Sequence variants of a minibinder against an Idiomarina HEAT repeat protein

The target was a HEAT repeat domain-containing protein from Idiomarina, with the sequence: MRRNYYNYILALSIMGISLTGFPSLSIAEPNSEQSSTIKEAKLLKTYSSIIENHLSKNLSIMRTVRILINNYPEHAAYIVSAAFDTEPNRKKAIIKAAIQAEPAVTYIVVETALEYFPENVEMIVQTAIETEPAYIDDILPLAMKHSPEKADSLITLTLQNYPSYSESIIRTAHESSSENLLSSVIGTLRLLPESADYVLEGIKNFFNSLGNNDDKTSISKEQWRLLALEAKSSGLEQEKLQWLVEKGHLDKGELTAIYNNK

The starting design was a 75-residue minibinder, with the sequence: MTKEQKNQVYVILYKLGYPSLARYSEDGEGFTLENLLEVFREAGVTIPSDFTAADYAELHEMAVKFIKKEKIRLQ

This is the structural model for those sequences.
């Protein structure tokens, strides 16, 4: 790290008295592990009591979770945990309500849900992405780290259900070193040819953003050729694939042959 | 950073909001730690005195990712 950060930070720390007079935002100093564990247990117990009281007054758990997270987003993990403890059969609704209330806590909500329901990875991912697809690059890496054996199925499922977010999905899969990235894409085009425009544009945008992508992608020319064949079969015009030739993923003659031979 | 600190950062970034950060970069490209610390200073965000260079690097990365996600969400 550059020495400039330390000097700037020291000056800011000296002047760190809040001049606004309003509640300050802060990143807490670490507590002792024993004190932190007691505080966490107390917060969980408190939110469990609040949730149970609201339910006894015929308020829905979804409404209760939304209200609590709107007011105390920093406690999202404890609120969602307490809700899962109280009504585990409503886990899908709880995830949705929490993310709708505060999209910025999506990572926290998904991480907590995976801890509580490790066997429901697909449902958690689907629910979270359906609720807030802009947060795909928080959701997918968590799920793939948690269940690496499901990585390819999660990529495929997400591409099939959210093809307009293909660039984010493809970026996430590439950064997680998925060996089956293009096979998942090809499978998606076969199942949902009407999504082909979205999916191909997502691939184009991601690989164009890499600049020098040949050394780092490990994607073979044969895999690119299979993608082009499947894109043609899905009804895409040849002009939509010209960037493959421009980037060196296909030879010019290969693309021409694909479109001439049917 | 600790798990608790990261969770606090997610909430801080949300409360600051995309417009506060986007004035320096709409898509997170070229958004610097100095940009972030200026936004924090203006909003009165306090940072632990024992933050290491690695902690600041992680904080900066989280802010860049937040800008990118919020640009997508708000489109």

The site combined exposed nonpolar side chains with acidic patches. Binder helix 1 lay against the target's L25–A28 loop segment, P73, E74 and residues from E102 to E115. A binder loop ran alongside target L25–E29, and the end of binder helix 4 met target P103 and the E132–D138 region. Every structure and binding outcome here was computed, and none was measured. Each variant was built on and compared with the reference, meaning the best design up to that point.

K15→Q, A53→L and A57→L were evaluated together, and the predicted effect on binding was unfavorable. K15 in binder helix 1 had rested on target L25. In binder helix 4, A53 had only grazed target Y6, and A57 had no consistent partner. The variant could not be placed reliably on the target, so the cost of losing the lysine could not be separated from that of adding bulk. The starting design remained the reference.

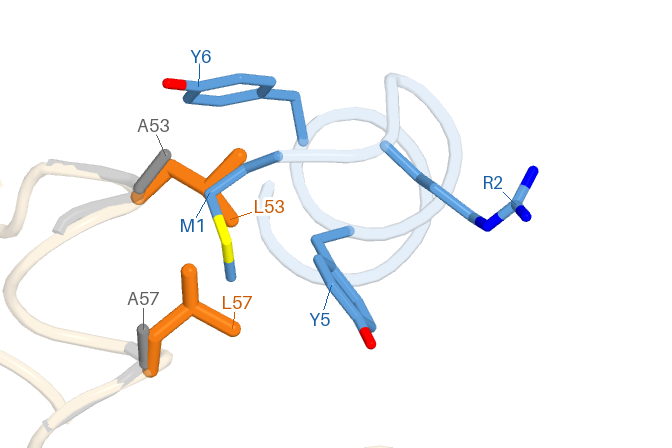
A53→L and A57→L are overlaid on the reference pose near target Y5 and Y6, with old side chains gray, new ones orange and target residues blue. Throughout, dashed lines are the polar contacts of just the one model drawn; the discussion ignores those that don't recur across predictions.

Once Y14→N was in the sequence, predicted affinity was higher. The tyrosine in helix 1 had hydrogen-bonded to target E102 and lain against target E102 and A104, and asparagine did the same. The contacts therefore did not explain the gain, although a smaller residue may have fitted more easily. This variant became the reference.

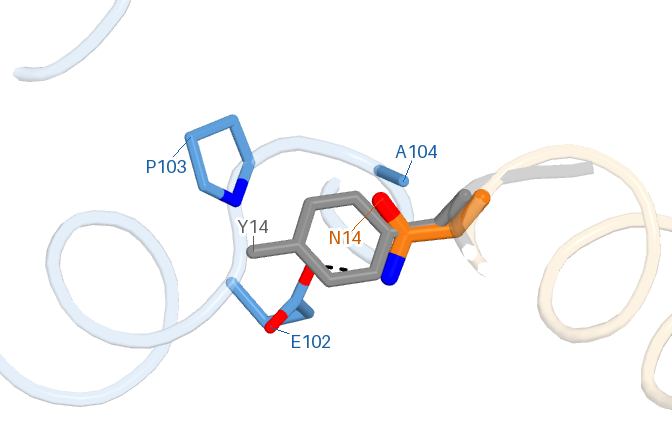
Y14→N is shown beside target E102, P103 and A104.

The binder carrying S20→M, F51→M and K69→V was predicted to underperform the reference by a wide margin, and its position on the target was uncertain. Binder S20 had made no lasting contact, but F51 in the binder loop had packed against target I27. K69 in binder helix 4 had lain along target Y135 and formed a salt bridge with target D138. Valine cannot supply that charge, though any of the edits could have contributed.

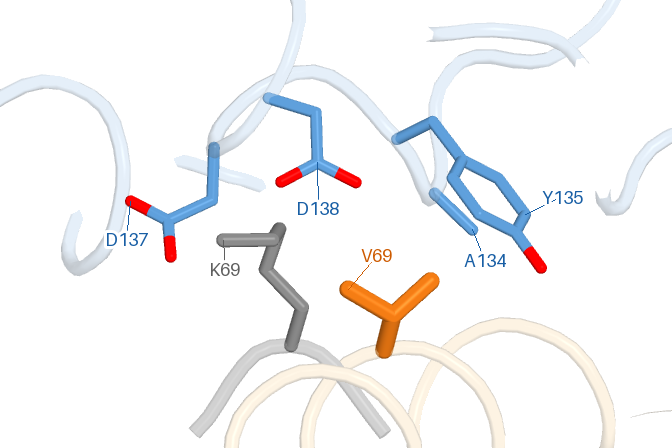
K69→V is shown with target A134, Y135, D137 and D138.

K3→Y, V45→F and P48→A, applied together, yielded a much looser predicted binder with no dependable binding geometry. K3 in binder helix 1 had formed salt bridges with target E111 and E115. In the binder loop, V45 had touched target L25, and P48 had met target I27 and E29. Removing a positive charge beside the glutamates and reshaping the loop were both plausible causes.

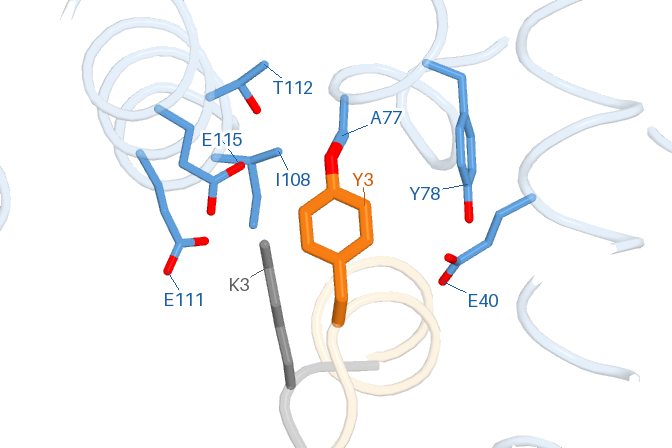
K3→Y is shown near target I108, E111 and E115.

After I47→V, the modelled interface was plausibly about as stable as before. Both isoleucine and valine at this loop position only brushed target I27, so removing a methyl group apparently cost little. The edit was not carried forward.

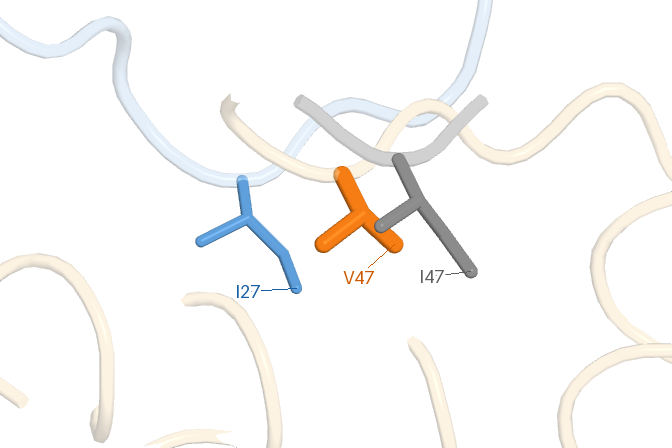
I47→V is shown next to target I27.

The predicted effect of V11→I on binding was strongly negative. The valine in helix 1 had sat against target P73 and E74, whereas the isoleucine variant found no well-defined placement. So large a penalty for an extra methyl group suggested that this spot had little spare room, and valine was retained.

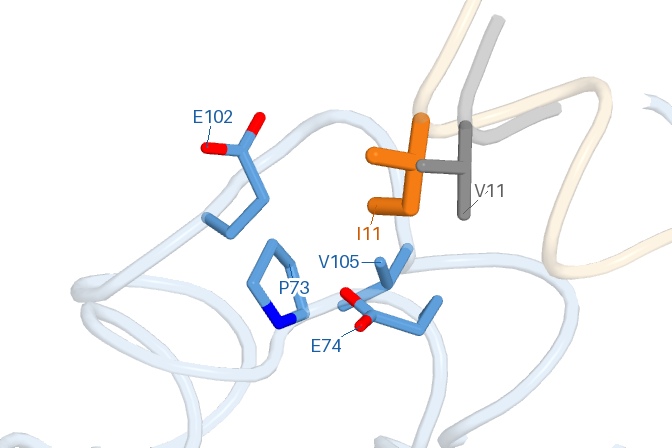
V11→I is shown among target P73, E74, E102 and V105.

P48→F was assessed for its effect on binding, and the computed call was unfavorable. The proline had packed against target I27 and E29, and no trustworthy contacts could be assigned to the phenylalanine. Proline restricts the backbone and may have held the binder loop in a suitable shape. That reading was also consistent with the earlier variant containing P48→A.

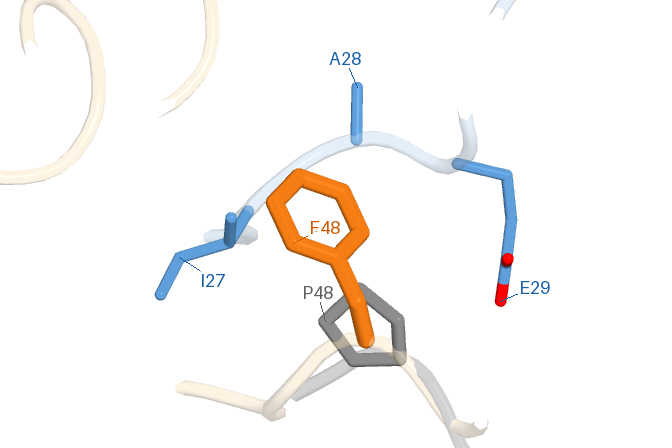
P48→F is overlaid on the reference pose beside target I27, A28 and E29.

With S20→L in the sequence, expected affinity was far lower, and the complex was no longer modelled with confidence. The serine in helix 2 had no steady contact with the target, so lost contacts could not account for the result. The variant containing S20→M had also fared badly, hinting that large nonpolar residues were poorly tolerated here.

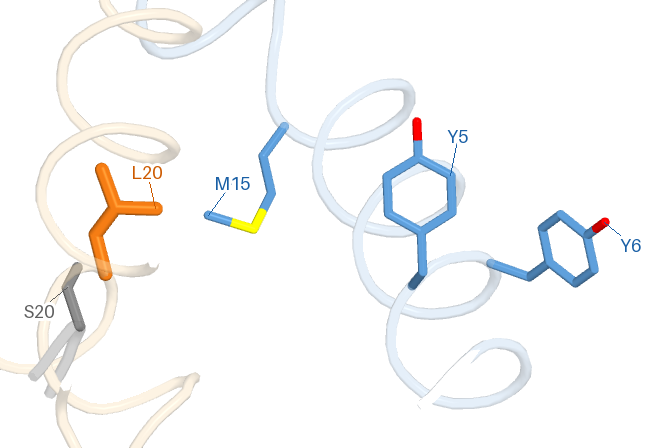
S20→L is shown with target Y5, Y6 and M15.

The binder carrying R73→H fell far short of the reference in predicted binding. The arginine near the end of helix 4 had lain against target P103, E132 and A134, while the variant had no reliable pose. Histidine is shorter and mostly uncharged, so it may have lacked the reach, or the attraction to an acidic neighborhood, that arginine provided.

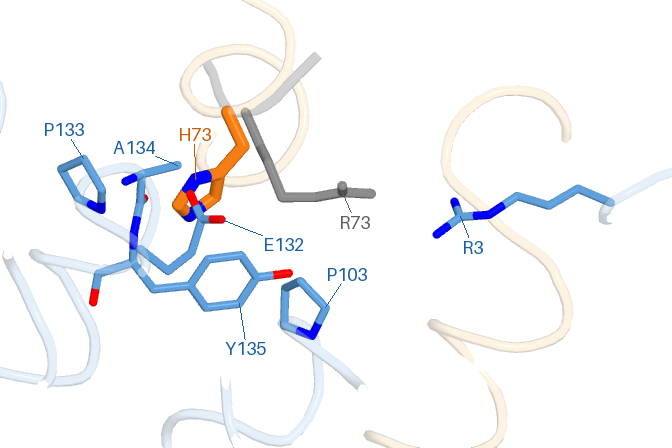
R73→H is overlaid on the reference pose near target P103, E132 and A134.

Q5→L, applied to the reference, gave a much looser binder in the prediction, with its placement left unresolved. The glutamine in helix 1 had both packed against target I27 and hydrogen-bonded to the backbone of target A28. Leucine offers nonpolar surface but no side-chain hydrogen bond, which suggested that the polar link to this target loop mattered.

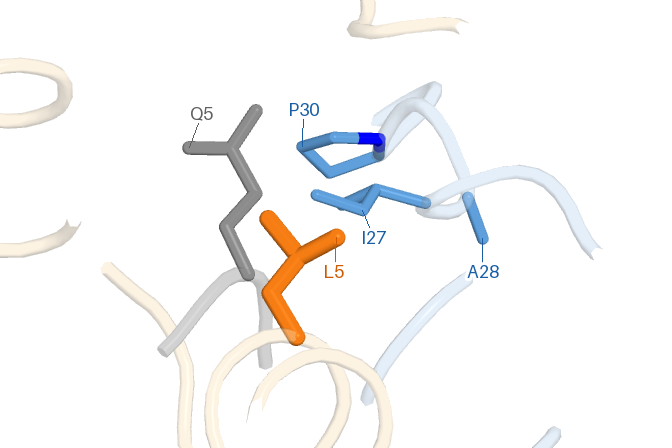
Q5→L is shown beside target I27, A28 and P30.

After Y10→R, the modelled interface was plausibly far more stable. The tyrosine in helix 1 had covered target Y107 and I108, and arginine kept only the Y107 contact. Elsewhere, binder K3 gained packing against target E111, and binder K15 gained a salt bridge with target E74. The arginine formed no salt bridge itself, so the benefit may have come from a slight resettling of the helix or from general attraction to the acidic surface. This variant became the reference.

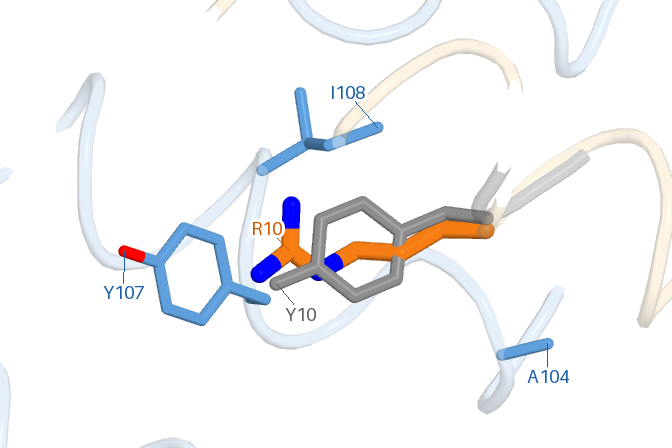
Y10→R is shown with target A104, Y107 and I108.

The computed effect of D50→S on binding was roughly neutral. The aspartate in the binder loop had placed a negative charge close to target E29, and serine replaced that pairing with a hydrogen bond. Binder S49 also gained a hydrogen bond to target E29, and binder P48 reached target A28, but binder K15 lost its packing against target L25. These changes may have offset one another, and the reference stayed as it was.

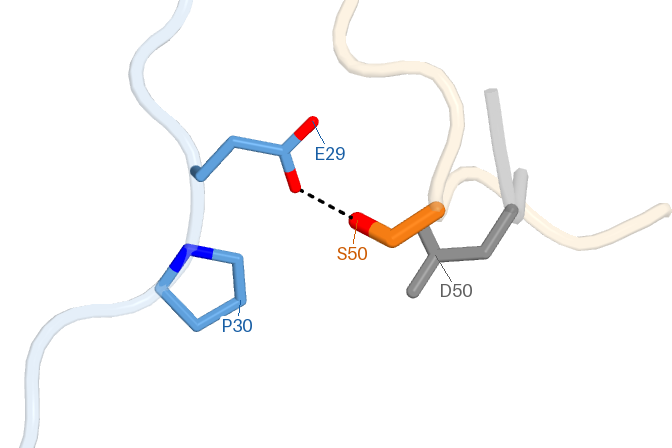
D50→S is shown next to target E29 and P30.

N7→K, N14→S and R73→K were evaluated as a set, and the prediction was strongly unfavorable. Binder N7 had rested on target I108, binder N14 had hydrogen-bonded to target E102 and touched A104, and binder R73 had spanned target P103, E132 and A134. No credible arrangement emerged for the variant. Lysine preserved the charge at position 73, so arginine's shape may have mattered, but the accompanying edits prevented a firm attribution.

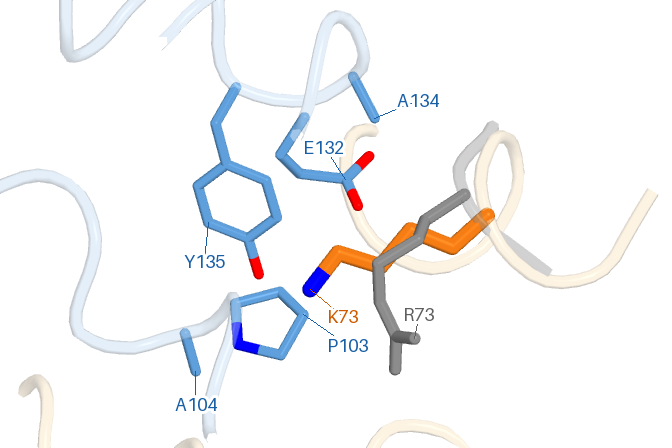
R73→K is overlaid on the reference pose near target P103, E132 and A134.

Once N7→S, R10→E and I12→V were in helix 1, predicted affinity was far lower and the binding mode was unclear. Binder N7 had contacted target I108, binder R10 target Y107, and binder I12 target L25 and S26. The edits shortened the side chains at positions 7 and 12 and reversed the charge at position 10. Poorer packing, repulsion from the acidic target, or both could have been responsible.

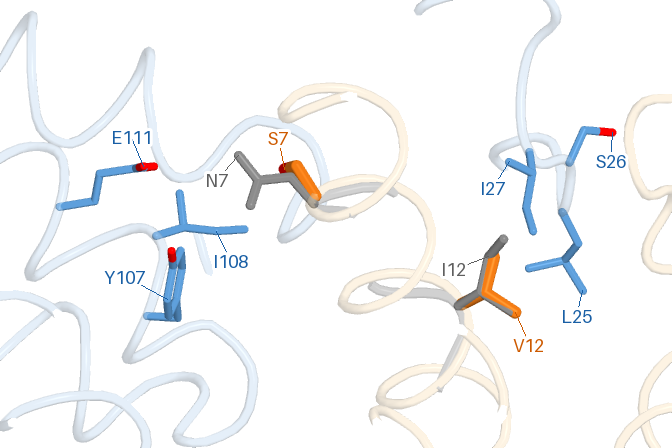
I12→V and N7→S are overlaid on the reference pose with target L25, S26, Y107 and I108.

The binder carrying T46→V, L59→R and F66→M was predicted to bind far less well than the reference and could not be positioned with confidence. T46 in the binder loop had made backbone-to-backbone hydrogen bonds with target L25 and I27, and had also hydrogen-bonded to target S26. Valine could in principle keep the backbone pairing but lacks threonine's hydroxyl. In binder helix 4, L59 had only skimmed target I27, and F66 target A104 and Y135, so those edits may instead have disturbed the binder's own packing. Their separate effects were unknown.

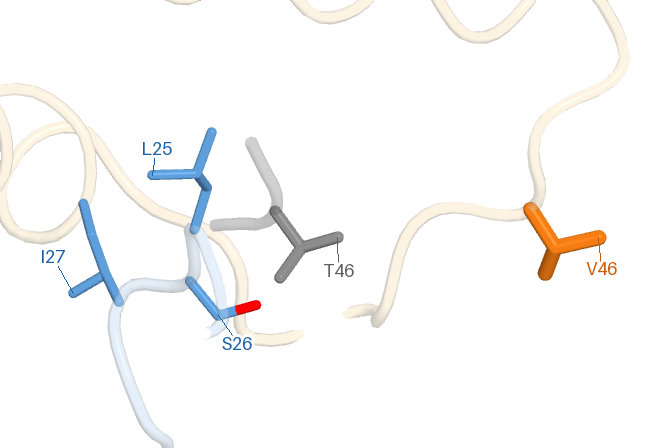
T46→V is overlaid on the reference pose along target L25, S26 and I27.

N7→W, applied alone, yielded a much looser predicted binder with no settled pose. The asparagine in helix 1 had fitted against target I108, where the large indole ring may have been hard to accommodate. Lysine and serine at this position had also appeared only in much poorer variants, albeit alongside other edits, so size was not necessarily the whole explanation.

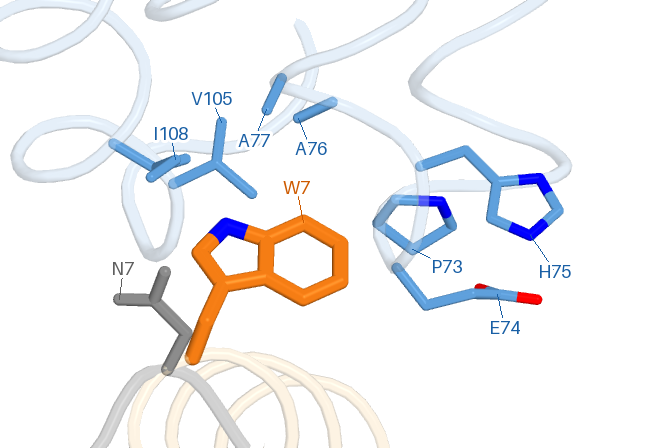
N7→W is shown among target P73, E74, V105 and I108.

After N14→G, D50→S and A53→E, the computed interface was plausibly more stable. Glycine gave up the asparagine's hydrogen bond to target E102 and only lightly touched target E102 and A104. The serine again exchanged a like-charge pairing with target E29 for a hydrogen bond, and binder K15 again lost contact with target L25. Binder position 53 had no steady partner before or after. Because D50→S alone had been roughly neutral, the gain presumably involved the other edits or the combination, but the contacts did not reveal how. All three edits were kept.

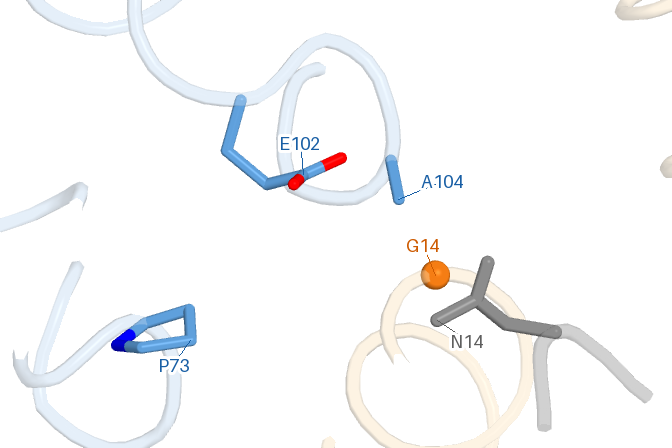
N14→G is shown with target P73, E102 and A104.

This last variant was the best overall, with a confidently modelled interface and far better predicted binding than the starting design. It differed from the start by Y10→R, Y14→G, D50→S and A53→E, and had the sequence: MTKEQKNQVRVILGKLGYPSLARYSEDGEGFTLENLLEVFREAGVTIPSSFTEADYAELHEMAVKFIKKEKIRLQ

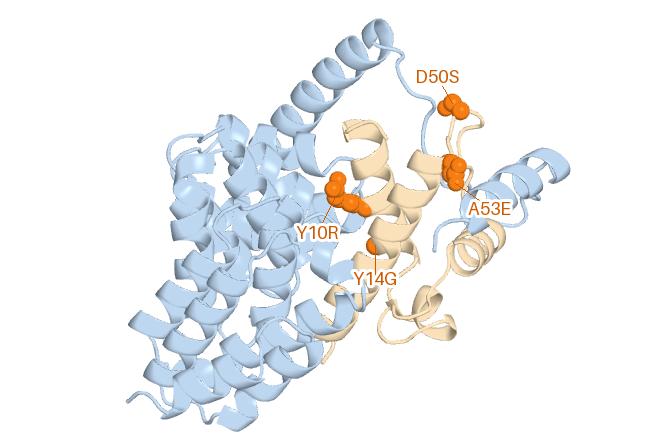
The whole final complex is shown with the target pale blue, the binder pale orange and the side chains that differ from the start as orange spheres.

Taken together, the predictions favored a binder that presented positive side chains to this acidic site. Arginine at binder position 10, against target Y107, was the most beneficial single edit. In the best design, binder K3 paired with target E111 and E115, binder K15 with target E74, binder K65 with target E175, and binder K69 with target D137 and D138. Arginine was also preferred at binder position 73, across target P103, E132 and A134.

The predictions also favored a close fit along helix 1 and the binder loop. The preferred binder residues were glutamine at 5 to hydrogen-bond to the backbone of target A28, asparagine at 7 against target I108, valine at 11 against target P73 and E74, and something smaller than tyrosine at 14. The target's L25–E29 loop was held by hydrogen bonds from binder Q8, T46, S49 and S50, and by nonpolar packing from binder V9, I12, V45, P48 and F51. Modest edits were tolerated at binder positions 47 and 50. The predictions argued against added bulk at positions 7, 11, 20 and 48, a nonpolar residue at 5 and histidine at 73. Less certainly, since those edits came in groups, they disfavored removing or reversing the binder's positive charges at the interface.